Substitutions in a minibinder against a Bacillaceae nucleotidyltransferase domain-containing protein

A methionine on one strand of the target offers its backbone for hydrogen bonding, in a site that also includes helices bearing hydrophobic and charged side chains. The target is a nucleotidyltransferase domain-containing protein from Bacillaceae, and the binder is a 69-residue minibinder. Every structure and binding outcome here comes from computation, not from experiment.

Target sequence: MIIELDSLIIFLQKNVRKIKEIIVPYSNLEIYLFGSILKKHSPNDIDLLVIYDDPSLIDEMIVFKRQLEKKFNEFFFIKLHISMATKFEIDEINFLKKINYYLKIEL

Starting binder sequence: MSPAEEAEKEFEKIMEETDGDREEAKEKVKELMEEKGVRDPRLEDMVDGYGNPSMLEIVLFRFFRRLRQ

Structure prediction before any mutation:
């Protein structure tokens, strides 16, 4: 299945905003696409990085991930891999510098 | 050595030993956690759930921070 990147971006912006307001309304989230979706016209999967600020919100973030996956699976047949980490963790290992290509999704 | 430096070194070692094989790398990370006595279901779920092997470095960072507590 071929997925249109613009359609994916619009879907993520809309649904992340909705789910965030319900599950983690006060958290600042940063969302990045990375991996093969940015390198290939026909990727096998989609890698999404969700960065949150407060490590005490991990249980809420698990609910956020499940809700986003559920909504995604209603519209797409490609596998979505959602990886979550705190801003502190991302900064400490310089993760964004270590991945080759990424696209920030403006919320 | 900081937990971030330990995670980077261990990640590079595992990727070299497994020649980049995703499933072998995941198994190596799980073996390391068991060896050091870390039983954390959230870390194990993270290892199993990654589609991109670079996320294993974040798992290792959390693991090494846990060991210092």
């Amino acid at each position: 299945m071929i997925i249109e990147l613009d359609s994916l971006i619009i879907f993520l912006q809309k649904n992340v905003r909705k789910i965030k307001e319900i599950i983690v309304p006060y958290s600042n989230l940063e969302i990045y696409l990375f991996g093969s979706i940015l390198k290939k016209h026909s990727p096998n999967d989609i890698d999404l990085l969700v960065i949150y600020d407060d490590p005490s919100l991990i249980d809420e973030m698990i609910v956020f991930k499940r809700q986003l996956e559920k909504k995604f699976n209603e519209f797409f047949f490609i596998k979505l891999h959602i990886s979550m980490a705190t801003k502190f963790e991302i900064d400490e290992i310089n993760f964004l510098k270590k991945i080759n290509y990424y696209l920030k999704i403006e919320l | 050595m900081s937990p971030a430096e330990e995670a980077e070194k261990e990640f590079e070692k595992i990727m070299e030993e497994t020649d980049g094989d995703r499933e072998e790398a995941k198994e190596k990370v799980k073996e390391l956690m068991e060896e050091k006595g870390v039983r954390d279901p959230r870390l194990e779920d993270m290892v199993d759930g990654y589609g991109n092997p670079s996320m294993l470095e974040i798992v290792l960072f959390r693991f090494f921070r846990r060991l210092r507590q």

Each round alters the best design so far, and substitutions carry forward only when the variant ranks higher.

Round 1. Q: What follows from changing arginine 62 to leucine in the binder's fourth helix? A: Predicted binding is reduced. Arg62 forms a salt bridge with target Glu89 and a hydrogen bond to the backbone of target Met84. Leucine's side chain can do neither, which may explain why the variant cannot be placed reliably on the target.

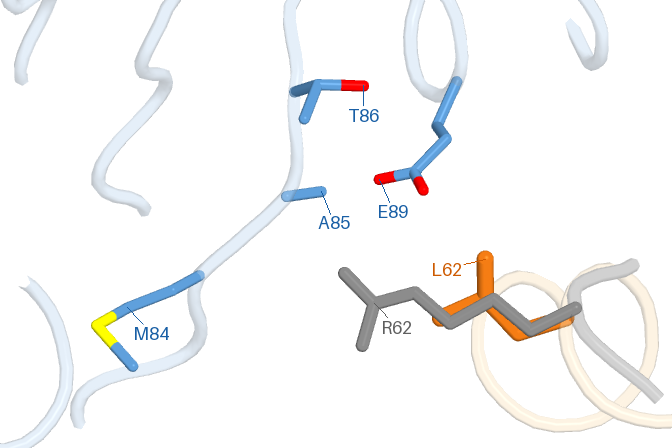
Arginine 62 to leucine, with the old side chain gray, the new one orange, and target Met84 and Glu89 blue. These views use one predicted model apiece and draw its polar contacts as dashes; the discussion ignores those that don't recur across predictions.

Round 2. Q: How does the binder fare with glutamate 57 to aspartate and isoleucine 58 to arginine, both in helix 4? A: It ranks lower, and its placement is uncertain. Binder Glu57 pairs with target Lys98, while binder Ile58 rests against target Ala85, Ile93 and Phe95. Shortening the acid or pushing a charge into that hydrophobic patch could each be responsible.

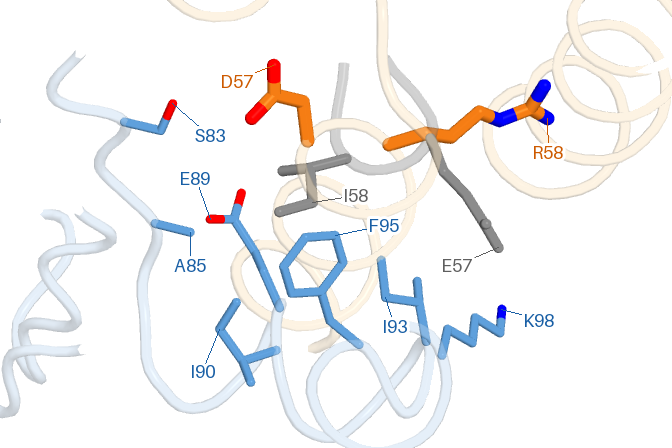
Glutamate 57 to aspartate and isoleucine 58 to arginine, overlaid on the earlier pose, with target Ala85, Ile93, Phe95 and Lys98.

Round 3. Q: What about arginine 62 to tryptophan? A: The variant is inferior by the score, with no dependable binding geometry. Tryptophan has bulk and a hydrogen-bond donor but no charge to offer target Glu89. Together with the leucine result, this suggests that the position favors a long, positive side chain.

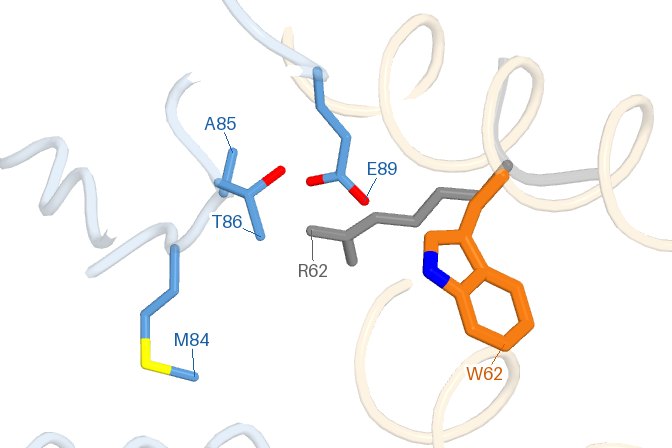
Arginine 62 to tryptophan, beside target Met84 and Glu89.

Round 4. Q: What is the effect of asparagine 52 to lysine, in the loop before helix 4, with glutamate 57 to alanine? A: Predicted binding is greatly reduced. In the starting design, Asn52 lies against target Phe34 and Glu57 pairs with target Lys98. Alanine cannot keep that salt bridge, but the variant's pose is too uncertain to interpret, and neither substitution is isolated.

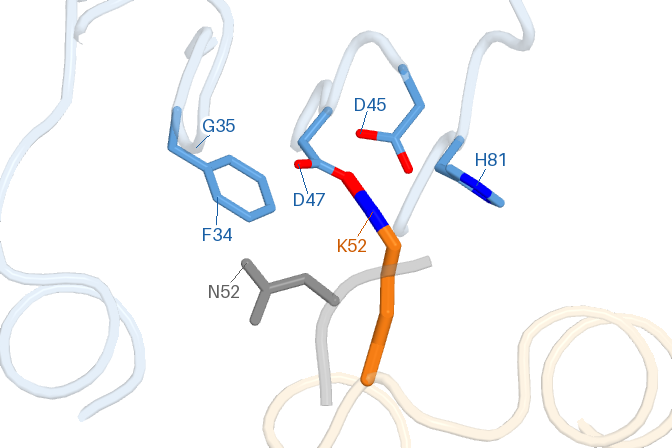
Asparagine 52 to lysine, near target Phe34, Asp47 and His81.

Round 5. Q: How do alanine 4 to threonine, in helix 1, and tyrosine 50 to phenylalanine, in the loop, affect the design? A: Predicted binding is essentially unchanged, so neither is kept. Ala4 only grazes target Glu92 and Ile93, whereas Thr4 hydrogen-bonds to Glu92. Tyr50 rests on target Ser83, whereas Phe50 merely brushes it and target His81. The gain and loss may cancel, or both may matter little.

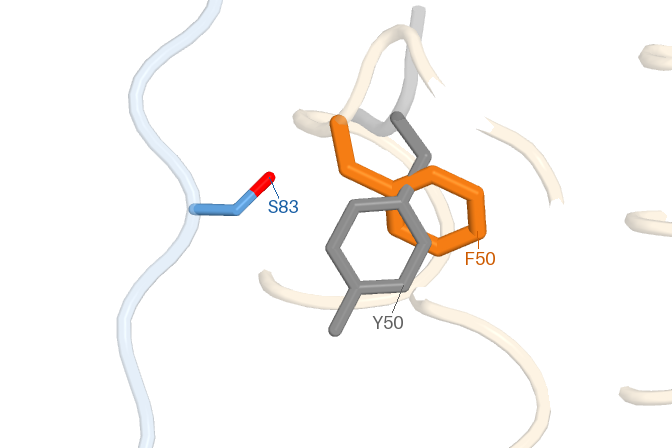
Tyrosine 50 to phenylalanine, beside target Ser83.

Round 6. Q: What comes of arginine 42 to tyrosine, in helix 3, with methionine 55 to glutamate, in helix 4? A: Predicted binding is improved, and both carry forward. Arg42 contacts target Ile58 and pairs with target Asp59; Tyr42 instead hydrogen-bonds to the backbone of target Ile82 and Met84. Met55 touches target Phe34, Leu49, Ser83 and Phe95, of which Glu55 keeps only Ser83. The binder shifts, bringing its Asp45 against target Ile62 and Lys65, while its Arg62 loses the backbone bond. The new polar contacts may outweigh the lost packing.

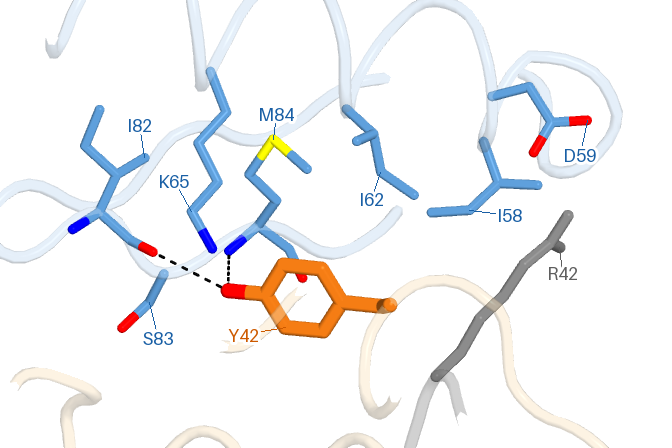
Arginine 42 to tyrosine, among target Ile58, Asp59, Ile82 and Met84.

Round 7. Q: Where does aspartate 45 to tryptophan, in helix 3, leave the design? A: It ranks lower than the best design so far. Both side chains lean on target Ile62, but only aspartate forms salt bridges with target Lys65 and Arg66. This positive patch appears to prefer an acid to a large ring.

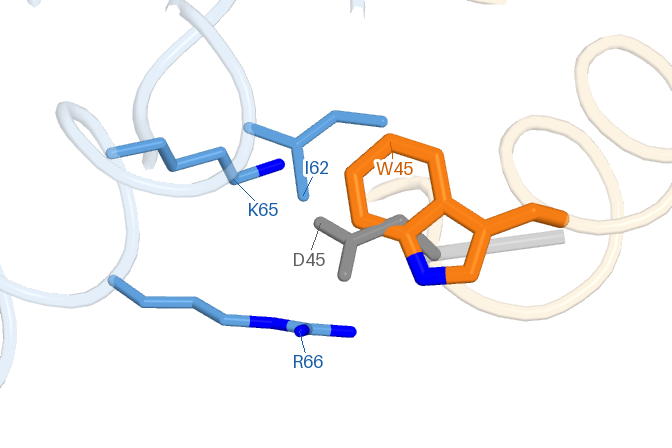
Aspartate 45 to tryptophan, with target Ile62, Lys65 and Arg66.

Round 8. Q: What happens with arginine 62 to alanine and arginine 65 to phenylalanine, both in helix 4? A: The variant is far inferior by the score. Ala62 hardly reaches target Glu89, so the salt bridge disappears, while Phe65 meets target Phe88 as the arginine does. Binder Tyr42 also leaves the target strand. Rounds 1 and 3 make the loss of Arg62 a likely contributor.

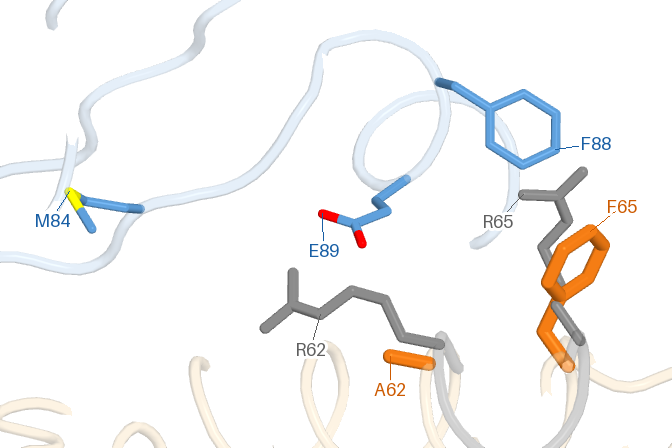
Arginine 62 to alanine and arginine 65 to phenylalanine, with target Met84, Phe88 and Glu89.

Round 9. Q: How does proline 41 to glutamate, in helix 3, combine with asparagine 52 to aspartate? A: The pair ranks far lower. Pro41 skims target Asp59 and Ile62, while Glu41 finds no lasting partner. Asp52 sits more firmly on target Phe34 than Asn52 does, but brings negative charge close to target Asp47. Repulsion may contribute, although removing the proline could also matter.

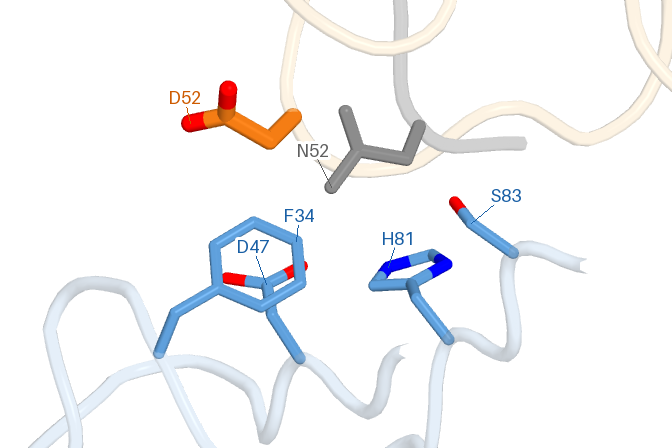
Asparagine 52 to aspartate, near target Phe34 and Asp47.

Round 10. Q: What does tyrosine 42 to lysine do? A: It reduces predicted binding. Lys42 trades tyrosine's backbone hydrogen bonds for contact with target Ile58 and a salt bridge with target Asp59, much like the original arginine. Binder Asp45 loses its hold on target Ile62, Lys65 and Arg66, so the new ion pair seems to come at a cost to its neighbor.

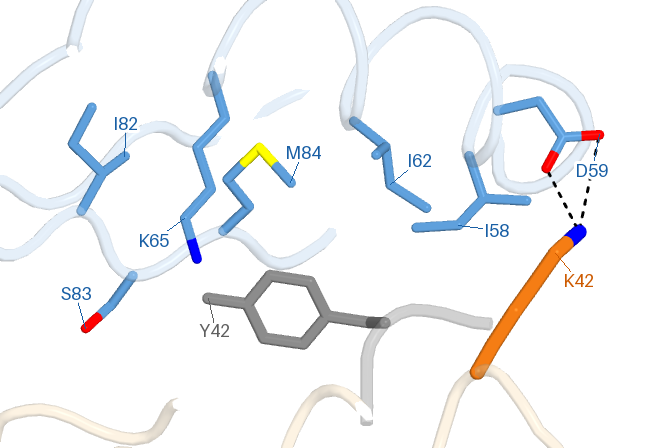
Tyrosine 42 to lysine, among target Ile58, Asp59, Ile82 and Met84.

Round 11. Q: What results from aspartate 45 to asparagine with tyrosine 50 to phenylalanine? A: The design is inferior by the score. Neutral Asn45 gives up the contacts with target Ile62, Lys65 and Arg66, and Phe50 loses a faint touch on target His81. Binder Tyr42 moves from the strand to target Asp59 and Ile62. As in round 7, the missing negative charge is a plausible cause, though it is not isolated here.

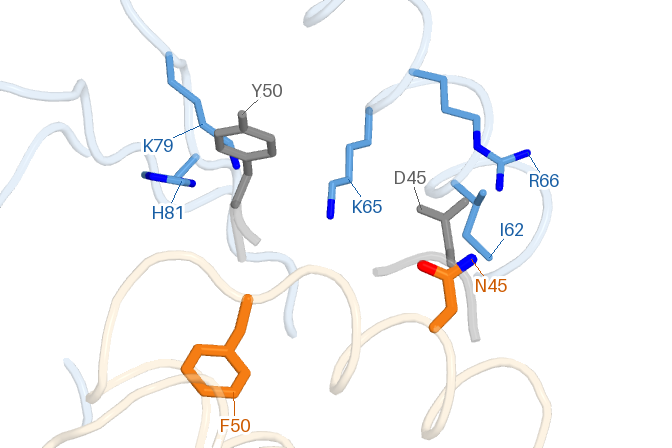
Aspartate 45 to asparagine and tyrosine 50 to phenylalanine, with target Lys65, Arg66 and His81.

Round 12. Q: How does the reversal of glutamate 55 to methionine compare? A: It ranks lower. Glu55 touches only target Ser83, and Met55 adds target Leu49 and Phe95. However, binder Tyr42 loses its backbone bonds and binder Asp45 leaves target Ile62. Glutamate therefore helps in its own right alongside Tyr42, perhaps by influencing how the binder sits.

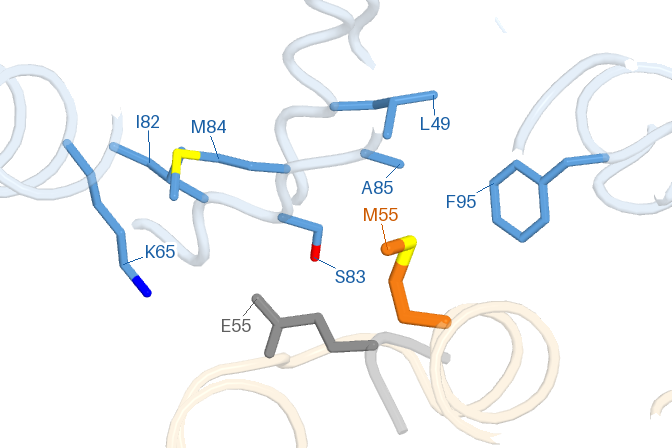
Glutamate 55 to methionine, near target Leu49, Ser83 and Phe95.

Round 13. Q: What is the result of tyrosine 50 to leucine in the loop? A: The variant is superior by the score, and Leu50 is kept. Tyr50 barely reaches target His81, and leucine has no consistent target contact, so local contacts do not explain the gain. Binder Tyr42 moves onto target Ile58 and Asp59, hydrogen-bonding to the latter, which suggests that its bonds to the strand are dispensable.

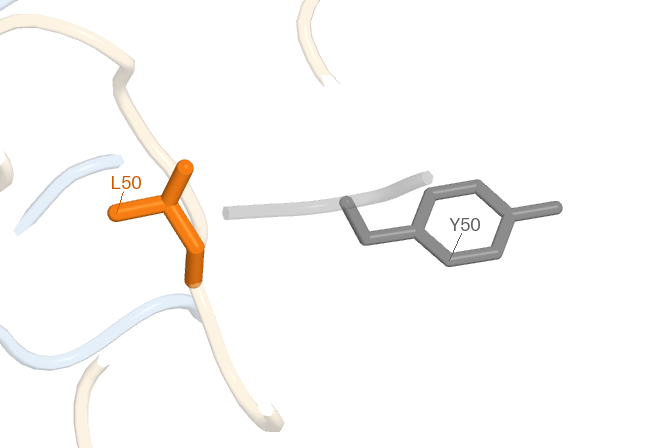
Tyrosine 50 to leucine, with the old binder overlaid on the new pose.

Round 14. Q: What follows from glycine 49 to glutamate, in helix 3, with serine 54 to arginine, in helix 4? A: Predicted binding is greatly improved, and both join the best design so far. Where glycine has no steady partner, Glu49 forms salt bridges with target Lys65 and Arg66. Arg54 keeps serine's contact with target Phe95 and extends along target Lys98 and Ile99, despite the lysine's like charge. Charge pairing, broader packing or both could account for the gain.

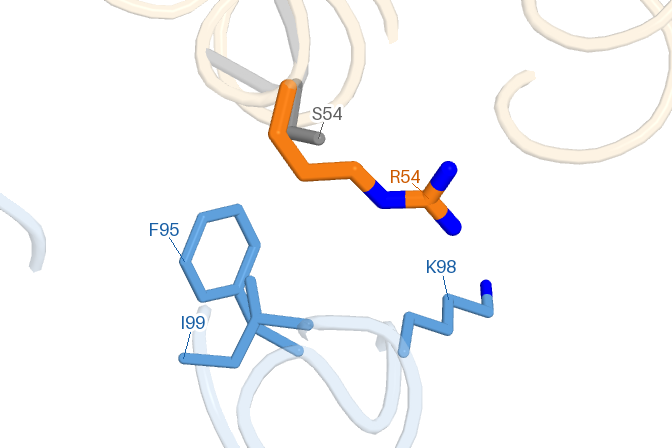
Serine 54 to arginine, beside target Phe95, Lys98 and Ile99.

Round 15. Q: How does the binder respond to glutamate 8 to tryptophan, in helix 1, with arginine 65 to tryptophan? A: Its predicted binding is reduced. Trp8 still lies against target Lys98 but lacks glutamate's salt bridge. Trp65 settles onto target Phe88, which binder Arg65 only grazes. The added aromatic contact may not repay the lost ion pair.

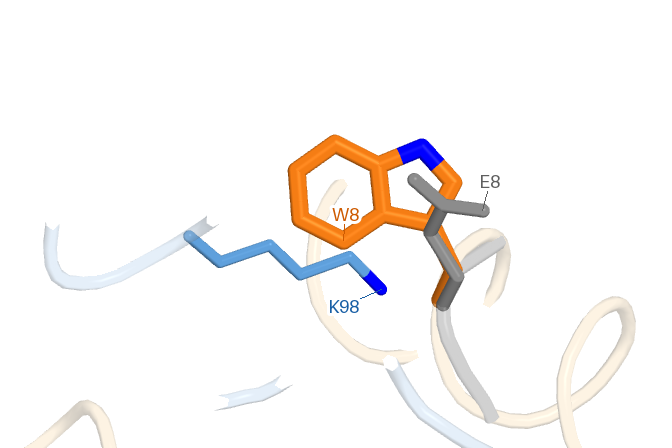
Glutamate 8 to tryptophan, beside target Lys98.

Round 16. Q: What about glutamate 8 to phenylalanine with glutamate 55 to glutamine? A: This variant ranks far lower. Phe8 touches target Lys98 without a salt bridge, while Gln55 retains glutamate's hydrogen bond to target Ser83 and adds contact with target Phe34. Elsewhere, binder Glu49 comes near the like-charged target Glu69. Removing either acid could contribute, and their effects cannot be separated.

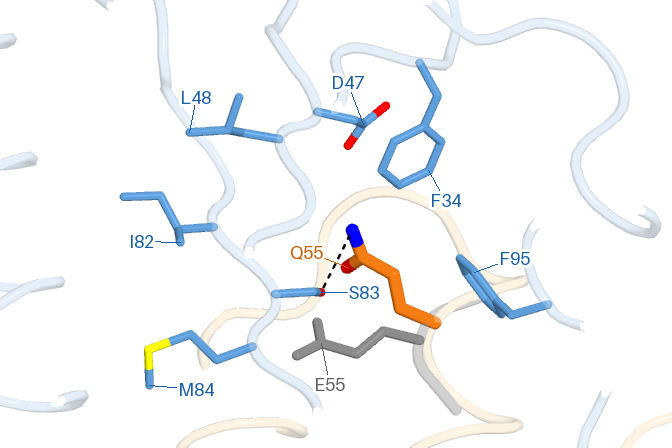
Glutamate 55 to glutamine, near target Phe34 and Ser83.

Round 17. Q: What comes of glutamate 49 to tryptophan with asparagine 52 to arginine? A: Predicted binding is greatly reduced. Trp49 makes no stable contact, forfeiting the salt bridges with target Lys65 and Arg66. Arg52 replaces asparagine's hydrogen bond to target Asp47 with a salt bridge but leaves target Phe34. Losing Glu49 probably matters, though the arginine may share the blame.

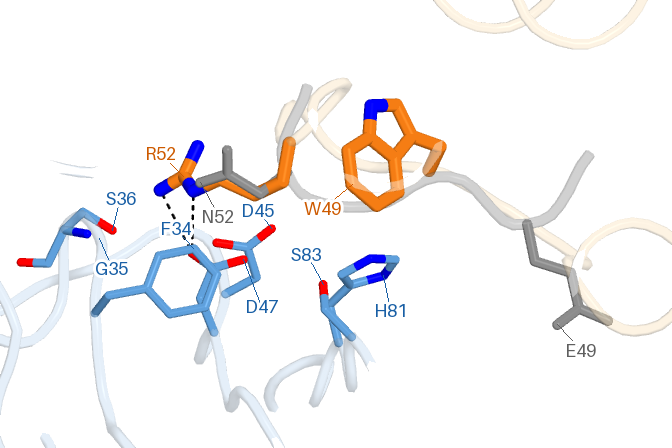
Asparagine 52 to arginine and glutamate 49 to tryptophan, with target Phe34, Asp47 and His81.

The best design overall is that of round 14, which ranks far higher than the start and has a confidently predicted interface. It carries arginine 42 to tyrosine, glycine 49 to glutamate, tyrosine 50 to leucine, serine 54 to arginine and methionine 55 to glutamate.

Final binder sequence: MSPAEEAEKEFEKIMEETDGDREEAKEKVKELMEEKGVRDPYLEDMVDELGNPRELEIVLFRFFRRLRQ

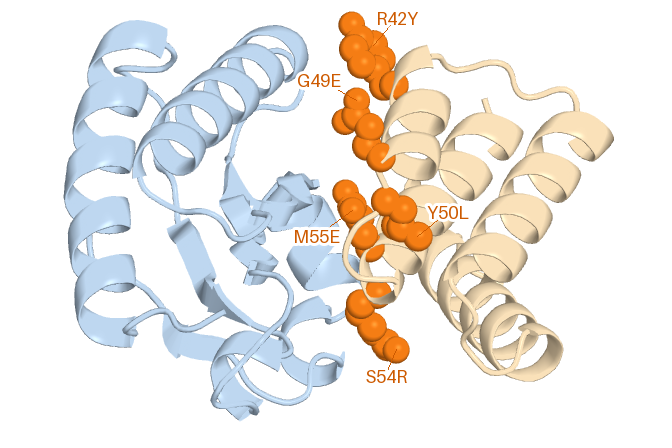
The final complex, with the target pale blue, the binder pale orange, and side chains that differ from the start as orange spheres.

The predictions favor a hydrophobic helix face surrounded by matched polar groups. On helix 4, binder Ile58 covers target Ala85 and Phe95, binder Phe61 lies against target Phe88, Glu89, Glu92 and Ile93, and the binder's long Arg54 extends the packing to target Ile99. Binder Arg62 pairs with target Glu89, and every variant lacking it ranks lower. Acids suit the target's positive patches: binder Glu8 and Glu57 face target Lys98, while binder Glu49, like Asp45 in earlier designs, faces target Lys65 and Arg66.

Elsewhere on the binder, the predictions prefer tyrosine to lysine at 42, leucine to tyrosine at 50, and glutamate to methionine at 55, beside target Ser83. Neutral Asn52 suits target Phe34 and Asp47; its charged replacements all rank far lower, though each comes with a second substitution. The computed results argue against trading salt bridges for aromatic bulk and, less certainly, against placing a charge at binder position 58.